# Fitting a Minibinder to a Glycosyltransferase Family 2 Protein

The target is a glycosyltransferase family 2 protein from Gammaproteobacteria, possibly one domain of it. The binder is a 63-residue minibinder. Both are numbered from the first residue shown.

Target sequence: MIFIVVLNWRGADDTIGCVRSLLELQGPDFQIVVCDNGSGDGSYERIRDWLITQRDRHDYLRRHPLRELSRVQAERHSHGSEPGFYLVQTGENLGYAGGNNVGIRLALAYPNTEYVWLLNNDTEVDVDSLQQLIRRCSIRPDIGICGSKLVYHHDRSKIQGLGGLFNPWIATSLHYKINESSAVTYPDDQVDQRIDYVIGASLFIRARLLRDLGLLEERYFLYFEEIDLAYRARGRYSIGIATSSIVYHKEGASTQVGTGELADFYVLRNRLLFTWLNDPKYIITVWLGLFVALFNRLRRGQFRKAANVLRIILGSRCLND

Starting binder sequence: LKEIIVYIIILFAAINNDEEAAEAALEFLEDSGILTPAEVEEYKEIYKQLKNDNDDDDDDSSS

Folding the sequences together gives this model.
Amino acid sequence: MIFIVVLNWRGADDTIGCVRSLLELQGPDFQIVVCDNGSGDGSYERIRDWLITQRDRHDYLRRHPLRELSRVQAERHSHGSEPGFYLVQTGENLGYAGGNNVGIRLALAYPNTEYVWLLNNDTEVDVDSLQQLIRRCSIRPDIGICGSKLVYHHDRSKIQGLGGLFNPWIATSLHYKINESSAVTYPDDQVDQRIDYVIGASLFIRARLLRDLGLLEERYFLYFEEIDLAYRARGRYSIGIATSSIVYHKEGASTQVGTGELADFYVLRNRLLFTWLNDPKYIITVWLGLFVALFNRLRRGQFRKAANVLRIILGSRCLND
Amino acid sequence: LKEIIVYIIILFAAINNDEEAAEAALEFLEDSGILTPAEVEEYKEIYKQLKNDNDDDDDDSSS
């Protein structure tokens, strides 16, 4: 059994576009879980109302009845035989990991779940995107986390990334093959050897990995969760790519925290948190690197962001602590 | 311990926005036999990533 988890925060139109593309997927059957992360902007109701209008127009939605759950109902979900299309209200912004983990726990309540596919709500998939992920993982049973080829949604001639390159000295990352032509093909095995993690816009995960190693680390709130999972998988599972699985990903899409100052805070604070949890021998080099981040923001006149970096250097874990 | 010292040199160059100082220091260390060409390229990449740390307010960081 395969579960697809889509997290929404104030992005109903993006989520609807993503789900619309999922309704056209070819291959084996799958279950969809849409989690609204306490958006508070009418997103839940818009998504629900849209699903209701589509019920008689899509065979998938007729076969998978809409089931609305609260967070508590989703967490207590003990299901025998009849999964549906789940729409879950978490009630608050739990962050990327917290929101997705509600959907993951629901999926793992089914003992026959083999895969969980995490998709950002600002993606659209090709009709064979799921089939290609399954095919790659079937050929390579050692792969525990598999990514898709990310292509810019609004410029489909360019690769957004094939996977992530991570530098533990400074806890920074780059997208492998960013801005290269999407017409160029890269052998899957060559990409696997180069990448350190799967980019979080499309994470195809063996349920066994999640049962063995645990779910996403919720302390990050935003950013680093996929890198953390990849680090925990080392020595037990391989990381891989299915370059034939294409996912179109939008730039600058809504996240759990919006844009600007808060996103900047978490991406920098989480360098230290990640390093402490996963690779503490680099804690000093990562900490020293934050001084460069401080001075870059000062040079750019970004004084609120610079003050936040200074708070992180001095040990702050939260923006308003 | 040489790695930390070289890294501190790279940090100082990045703080001062002085790519030429970073490259000159790395070329000197390579010519002296202290760093291999591969290590020089690794430190050049560290300098670039330190300099390019989301200098725009757009959130392009998503995984």

The target site combines a greasy helical stretch (Leu288, Val292, Phe295), a loop bearing Trp169 and Ile170, a strand running from Ala171 to His175, and several charged residues, among them Arg271, Arg297, Arg300 and Glu225. The binder has three helices and a long, acidic C-terminal tail. Every structure and every binding outcome described here was computed by a prediction model, not measured. Each variant was built on the incumbent, the best design so far, and replaced it only if it was predicted to bind better.

1. The first variant, Leu11Gln/Gln49Met, put a polar residue into helix 1 and a greasy one into helix 3. The starting design had no reliable modelled pose, so the old contacts are unknown. When you put Leu11Gln/Gln49Met into the binder, predicted affinity for the target falls, and the starting design remained the incumbent. The variant had no dependable pose either, so the contacts cannot explain the drop or divide it between the two substitutions.

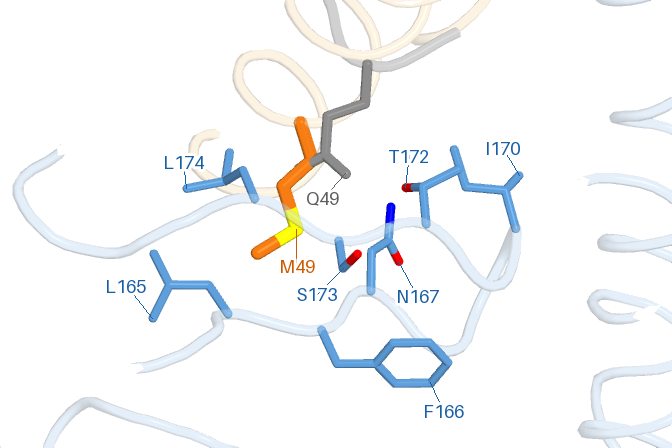
Close-up of Gln49Met, old side chain gray and new one orange, near target residues Ile170, Thr172 and Leu174 in blue. Here and below, any dashes link polar atoms that lie close in one sampled model; the text follows the consensus of the predictions, so the two can differ.

2. Ile15Leu, near the end of helix 1, exchanged one greasy side chain for another of equal size but different branching. Again the incumbent offered no trustworthy contacts at this position. The Ile15Leu variant's predicted engagement with the target likely fades, and the substitution was dropped. Branching may matter here, but with no settled pose that is only a guess.

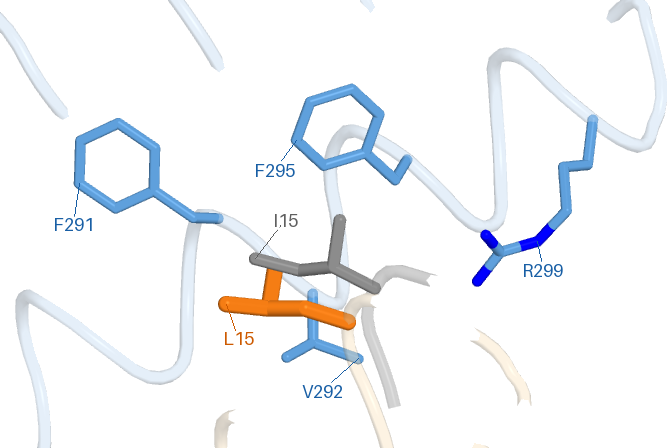
Close-up of Ile15Leu beside target residues Phe291, Val292, Phe295 and Arg299.

3. Tyr7Phe, in the middle of helix 1, removed a single hydroxyl group. What Tyr7 touched could not be read from the incumbent's uncertain pose. Carrying Tyr7Phe, the binder was predicted to bind better than the running best, and it became the new incumbent. Phe7 now sat against the target's Trp169, Ile170, Thr285 and Leu288. A fully nonpolar ring probably suits these mostly greasy neighbors.

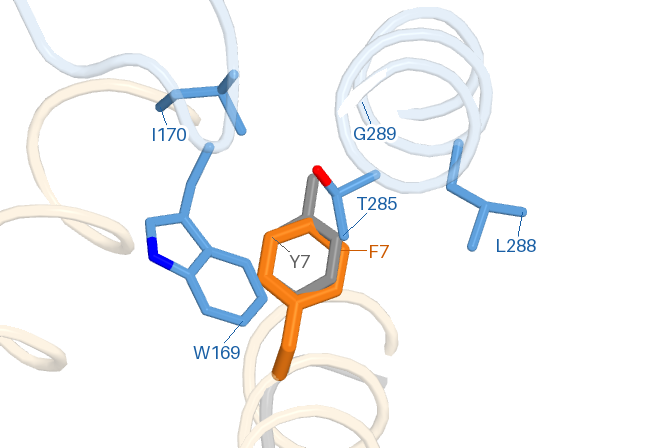
Close-up of Tyr7Phe among target residues Trp169, Ile170, Thr285, Leu288 and Gly289.

4. Tyr43Phe/Asp60Glu/Ser63Arg changed helix 3 and the tail together. Tyr43 and Asp60 had held no lasting target contact, and Ser63 only grazed the target's Gly200, Ala201 and Tyr223. Predicted affinity for the Tyr43Phe/Asp60Glu/Ser63Arg variant goes up, and all three substitutions were carried forward. Phe43 now stacked against the target's Trp169, which also gained a hydrogen bond from the binder's Glu42. Glu60 and Arg63 made only glancing contacts, Arg63's including the target's Tyr96 and Glu226. Aromatic contact with Trp169 may have helped, though the trio was not separated.

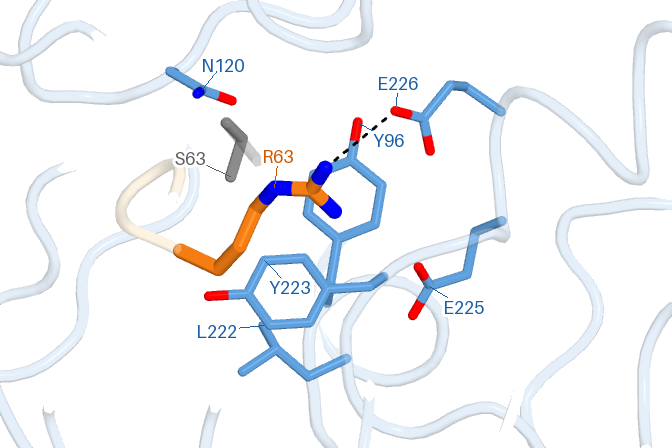
Close-up of Ser63Arg near target residues Tyr96, Asn120, Tyr223, Glu225 and Glu226, with the old binder laid onto the new pose.

5. Lys51Val/Ser61Tyr altered the end of helix 3 and the tail. Lys51 had brushed the target's Asn296, and Ser61 its Tyr223. Log entry for Lys51Val/Ser61Tyr: binder predicted to be likely tighter than the running best, so both substitutions stayed. The pose shifted. Tyr61 lay against the target's Trp9 and Leu222 and hydrogen-bonded to its Asn93, while Leu50 reached Gly289. Val51 still only brushed Asn296. Tyrosine's larger, aromatic side chain plausibly offered more contact than serine's.

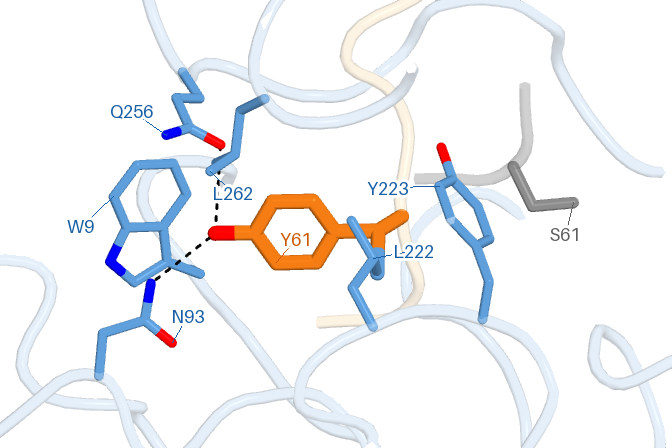
Close-up of Ser61Tyr near target residues Trp9, Asn93, Leu222 and Tyr223, with the old binder laid onto the new pose.

6. Asn54Gly/Asp58Thr addressed the tail. Asn54 had no lasting contact, and Asp58 merely skimmed the target's Gly252. When you put Asn54Gly/Asp58Thr into the binder, predicted affinity for the target roughly holds, and the incumbent was kept. Gly54's backbone hydrogen-bonded to the target's Arg300, while Thr58 found no stable partner. In the shifted pose, Asp53 exchanged its salt bridge with Arg297 for one with Arg271 and gained a backbone hydrogen bond to Asn296, but Leu50 lost Gly289. Gains and losses may simply have offset each other.

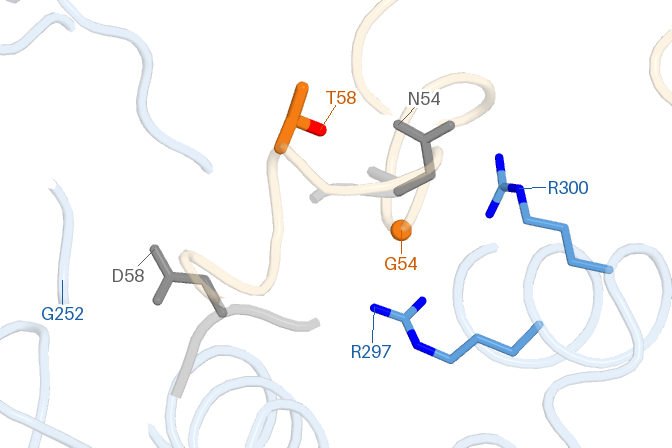
Close-up of Asn54Gly/Asp58Thr near target residues Gly252, Arg297 and Arg300.

7. Asp58Thr/Asp59Gly removed two neighboring acids from the tail. Asp58 had skimmed the target's Gly252, and Asp59 had lightly touched Tyr223, Ser254, Thr259 and Ala263. The Asp58Thr/Asp59Gly variant's predicted engagement with the target likely intensifies, and it became the incumbent. The tail moved: Thr58 rested on the target's Leu174 and paired backbone to backbone with His175, to which Gly59's backbone also hydrogen-bonded. Glu60 gained contact with Val267 and a salt bridge with Arg271, and Tyr61 settled on Ala263. Small, uncharged residues may let the tail lie closer to the strand.

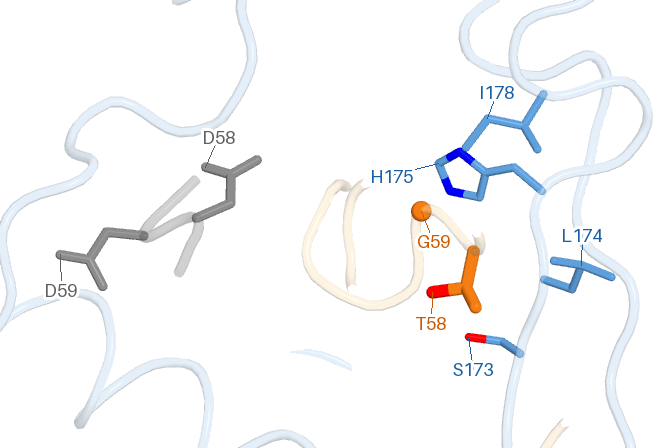
Close-up of Asp58Thr/Asp59Gly beside target residues Ser173, Leu174, His175 and Ile178, with the old binder laid onto the new pose.

8. Glu3Tyr/Asp57Lys changed the start of helix 1 and the tail. Glu3 had lain against the target's Trp169, and Asp57 had grazed Leu174 and Ile178. Carrying Glu3Tyr/Asp57Lys, the binder was predicted to bind about like the running best, and the incumbent stayed. Tyr3 kept the Trp169 contact, and Lys57 still grazed Ile178. Asp53 also lay against Asn296, and Ser62 hydrogen-bonded to Gln160. With the main contact at position 3 preserved, little change is unsurprising.

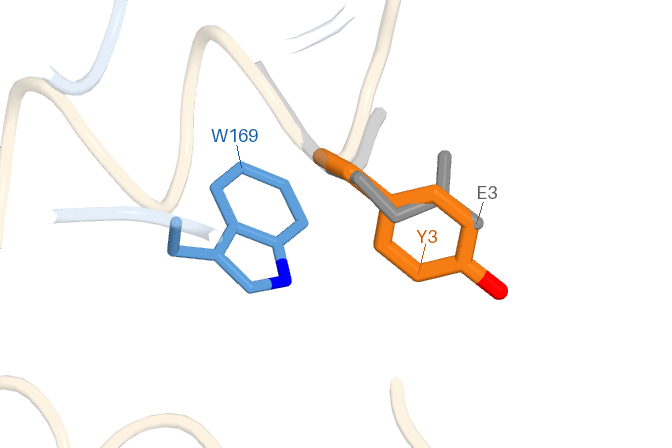
Close-up of Glu3Tyr against target residue Trp169.

9. Asn17Pro/Leu50Ile paired a loop substitution with one in helix 3. Asn17 had only brushed the target's Arg299, but Leu50 nestled against Ile170 and Val292, and its backbone hydrogen-bonded to Asn296. Predicted affinity for the Asn17Pro/Leu50Ile variant goes down, by a large margin, and neither substitution was kept. No reliable pose remained, so the contacts cannot show which one did the damage. Proline's rigidity may have disturbed the loop.

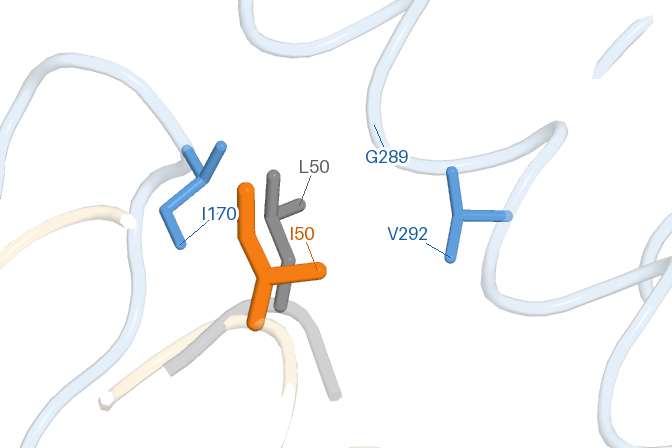
Close-up of Leu50Ile beside target residues Ile170, Gly289 and Val292.

10. Asp53His/Glu60Leu replaced two tail acids. Asp53 had hydrogen-bonded to the target's Asn296 and formed salt bridges with Arg297 and Arg300. Glu60's side chain had hydrogen-bonded to the backbone of Ser173, touched Val267 and bridged to Arg271. Log entry for Asp53His/Glu60Leu: binder predicted to be likely looser than the running best, so the incumbent stood. His53 kept only a backbone hydrogen bond to Arg300, and Leu60 turned to His175. Asp55 picked up contacts with Asn296 and Arg297, but Thr58 and Gly59 lost theirs. Losing negative charge opposite arginines probably hurt.

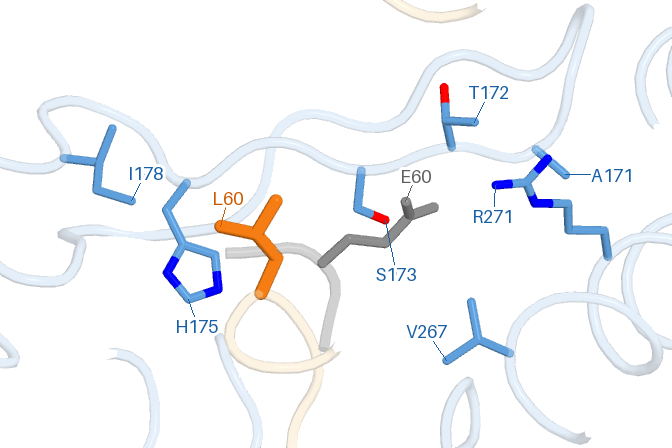
Close-up of Glu60Leu near target residues Ser173, His175, Val267 and Arg271.

11. Ile4Phe/Ile15Leu changed two greasy positions in helix 1. Ile4 had touched the target's Trp169. Ile15 had sat against Val292 and Phe295, with its backbone hydrogen-bonded to Arg299. When you put Ile4Phe/Ile15Leu into the binder, predicted affinity for the target stays about level, and the incumbent was retained. Phe4 moved to Ile284, Thr285 and Leu288, while Leu15 kept its contacts and added Phe291. Both positions stayed greasy, which may be why little changed.

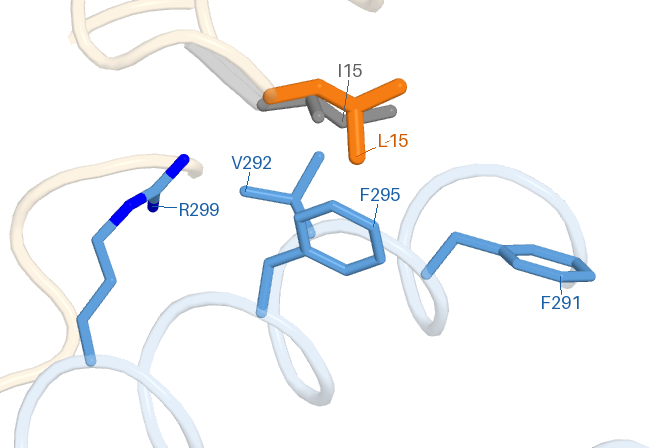
Close-up of Ile15Leu beside target residues Phe291, Val292, Phe295 and Arg299.

12. Ala14Leu/Phe43Tyr/Asp56Thr touched helix 1, helix 3 and the tail. Ala14 had rested on the target's Val292, Phe43 on Trp169, and Asp56's backbone had hydrogen-bonded to Asn179. The Ala14Leu/Phe43Tyr/Asp56Thr variant's predicted engagement with the target likely fades sharply, and the incumbent held its place. No dependable pose survived. The bulkier Leu14 may have crowded the helix contact, but the three substitutions cannot be told apart.

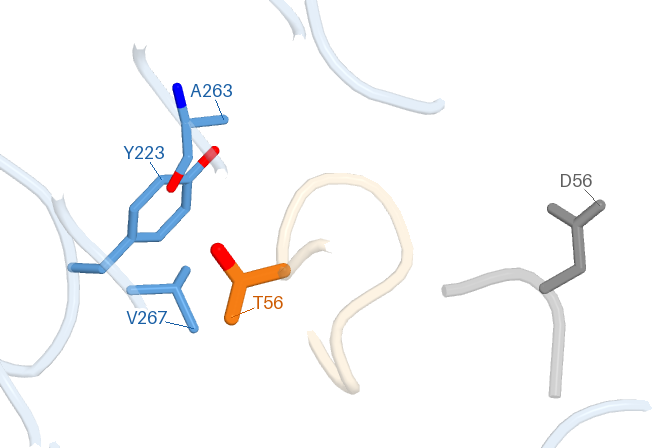
Close-up of Asp56Thr near target residues Tyr223, Ala263 and Val267, with the variant laid onto the earlier design's pose.

13. Phe7Tyr/Tyr61Trp/Arg63Ser revisited three positions. Phe7 had touched the target's Trp169, Ile170, Thr285 and Leu288. Tyr61 had lain against Ala263, Asp264 and Val267, with hydrogen bonds to Tyr223, Asp264 and Arg297. Arg63 had covered Tyr96, Gly200 and Tyr223 and bridged to Glu225. Carrying Phe7Tyr/Tyr61Trp/Arg63Ser, the binder was predicted to bind worse than the running best, and it was set aside. Tyr7 gained a hydrogen bond to Thr285's backbone but lost Leu288. Trp61 moved to Leu222, Tyr223 and Ser254, and Ser63 held nothing firmly. Phe43 and Glu42 also lost Trp169. Serine cannot replace arginine's charge opposite Glu225, which may be part of the cost.

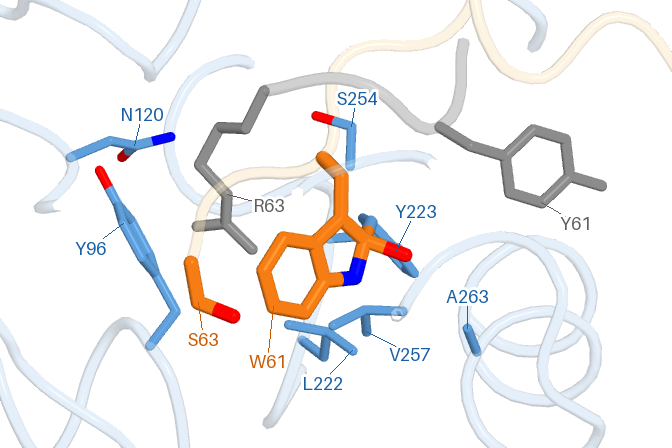
Close-up of Tyr61Trp/Arg63Ser near target residues Tyr96, Leu222, Tyr223, Ser254 and Ala263, with the old binder laid onto the new pose.

14. Leu50Val/Asp57Glu combined a shorter greasy residue in helix 3 with a longer acid in the tail. Leu50 had sat against the target's Ile170 and Val292, with a backbone hydrogen bond to Asn296, while Asp57 had only grazed Leu174 and Ile178. Predicted affinity for the Leu50Val/Asp57Glu variant goes down, again by a large margin, and the incumbent stayed. Yet Val50 kept all the listed contacts. Glu57 lost its light touches, and Tyr61 lost Ala263. Valine's smaller side chain may fill the space less well, but these contacts do not account for so large a fall.

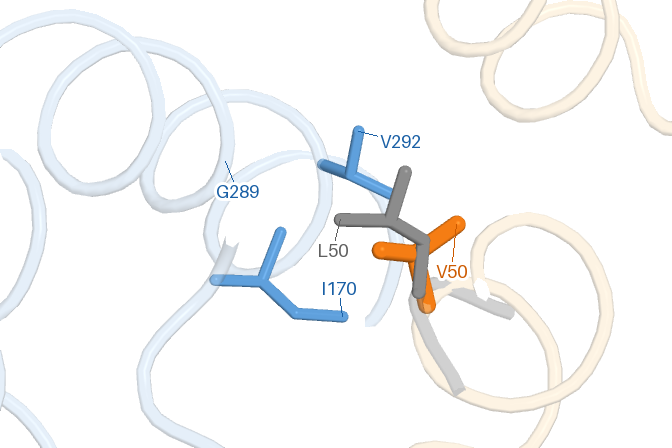
Close-up of Leu50Val beside target residues Ile170, Gly289 and Val292.

15. Phe43Ile/Gly59Thr replaced the aromatic ring in helix 3 and the glycine in the tail. Phe43 had rested on the target's Trp169, and Gly59's backbone had hydrogen-bonded to His175. Log entry for Phe43Ile/Gly59Thr: binder predicted to be likely much looser than the running best, so neither change was kept. Ile43 had no steady contact, and Thr59 merely skimmed Tyr223. The tail shifted, costing Thr58 its backbone pairing with His175 and Tyr61 its contacts with Ala263 and Asp264. Isoleucine has no aromatic ring to offer Trp169, a plausible part of the loss.

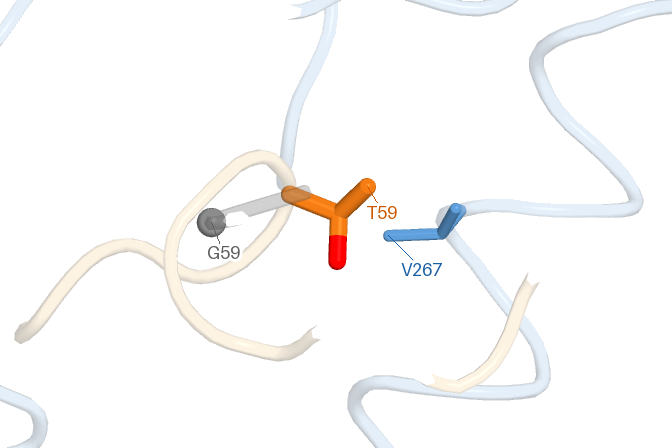
Close-up of Gly59Thr near target residue Val267, with the old binder laid onto the new pose.

16. Glu3Leu/Ile15Leu changed both ends of helix 1's contact face. Glu3 had lain against the target's Trp169. Ile15 had sat against Val292 and Phe295, with a backbone hydrogen bond to Arg299. When you put Glu3Leu/Ile15Leu into the binder, predicted affinity for the target holds roughly steady, and the incumbent was not replaced. Leu3 still met Trp169, and Leu15 kept its partners while adding Phe291. Keeping greasy contact at both positions probably explains the small effect.

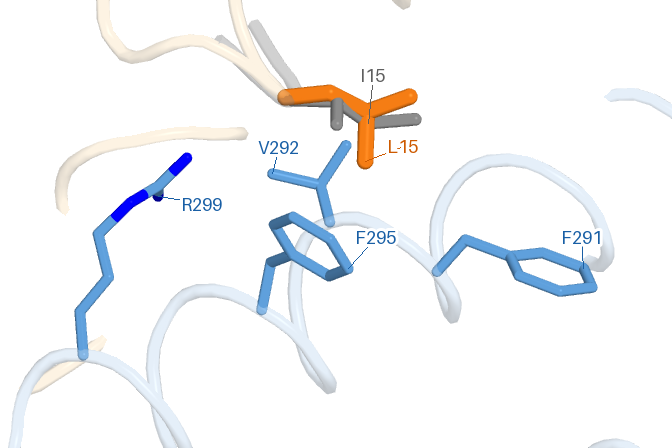
Close-up of Ile15Leu beside target residues Phe291, Val292, Phe295 and Arg299.

17. Ile4Tyr/Glu42Val altered helix 1 and helix 3. Ile4 had touched the target's Trp169, and Glu42 had hydrogen-bonded to that same residue. The Ile4Tyr/Glu42Val variant's predicted engagement with the target likely remains about steady, and the incumbent stayed. Tyr4 kept Trp169, added Thr285 and hydrogen-bonded to Lys281's backbone, while Val42 only brushed Trp169. The tail shifted, and Thr58 and Glu60 lost contacts, including the salt bridge with Arg271. New contacts at position 4 may have balanced those losses.

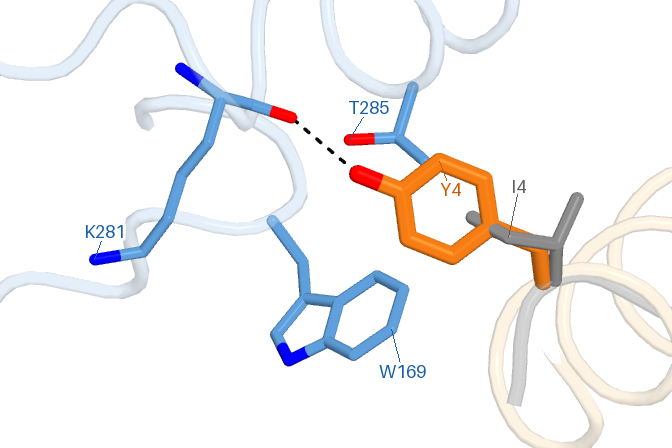
Close-up of Ile4Tyr near target residues Trp169, Lys281 and Thr285.

The overall best design was therefore the Asp58Thr/Asp59Gly variant, which also carried Tyr7Phe, Tyr43Phe, Asp60Glu, Ser63Arg, Lys51Val and Ser61Tyr. It was predicted to bind far better than the starting design, with a confident modelled interface.

Final binder sequence: LKEIIVFIIILFAAINNDEEAAEAALEFLEDSGILTPAEVEEFKEIYKQLVNDNDDDTGEYSR

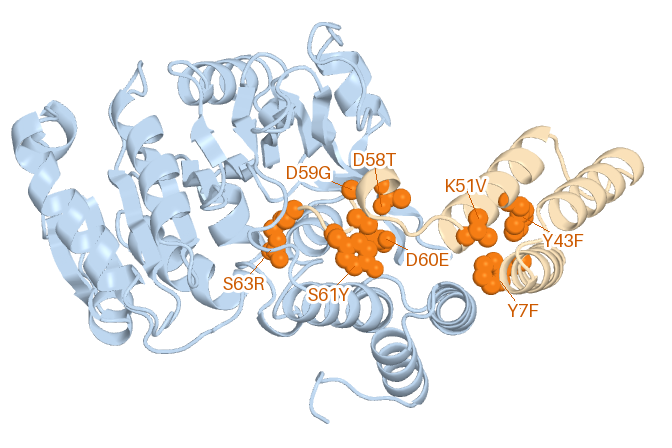
The whole final complex, target pale blue and binder pale orange, with side chains that differ from the start shown as orange spheres.

**What this target wants from a binder**

The predictions favor a greasy face on helix 1. Position 7 is the clearest case: phenylalanine beat tyrosine when tested alone, and the return to tyrosine came within a losing trio. Leu11, Ala14 and Ile15 line the target's Val292 and its neighbors. Leucine at 15 lost on the starting design but was tolerated later, alongside other substitutions. Positions 3 and 4 look forgiving, provided they still offer a side chain to the surface around Trp169 and Leu288.

On helix 3, the predictions favor phenylalanine at 43 against Trp169 and leucine at 50 against Ile170 and Val292. Tyrosine or isoleucine at 43, and isoleucine or valine at 50, all appeared in variants predicted to be far worse, though always with other substitutions. Glu42 seems less critical.

In the tail, charge placement matters. Acids at 53 and 60 face the target's arginines, and Arg63 faces Glu225; variants that removed these charges were predicted to be weaker, again in combinations. Thr58 and Gly59 suit the strand at His175, and Tyr61 serves through both its ring and its hydrogen bonds. The things to avoid are neutralizing those charged positions, trading the ring at 43 for an aliphatic side chain, and reshaping Leu50, with the caution that most of these lessons rest on substitutions tested together.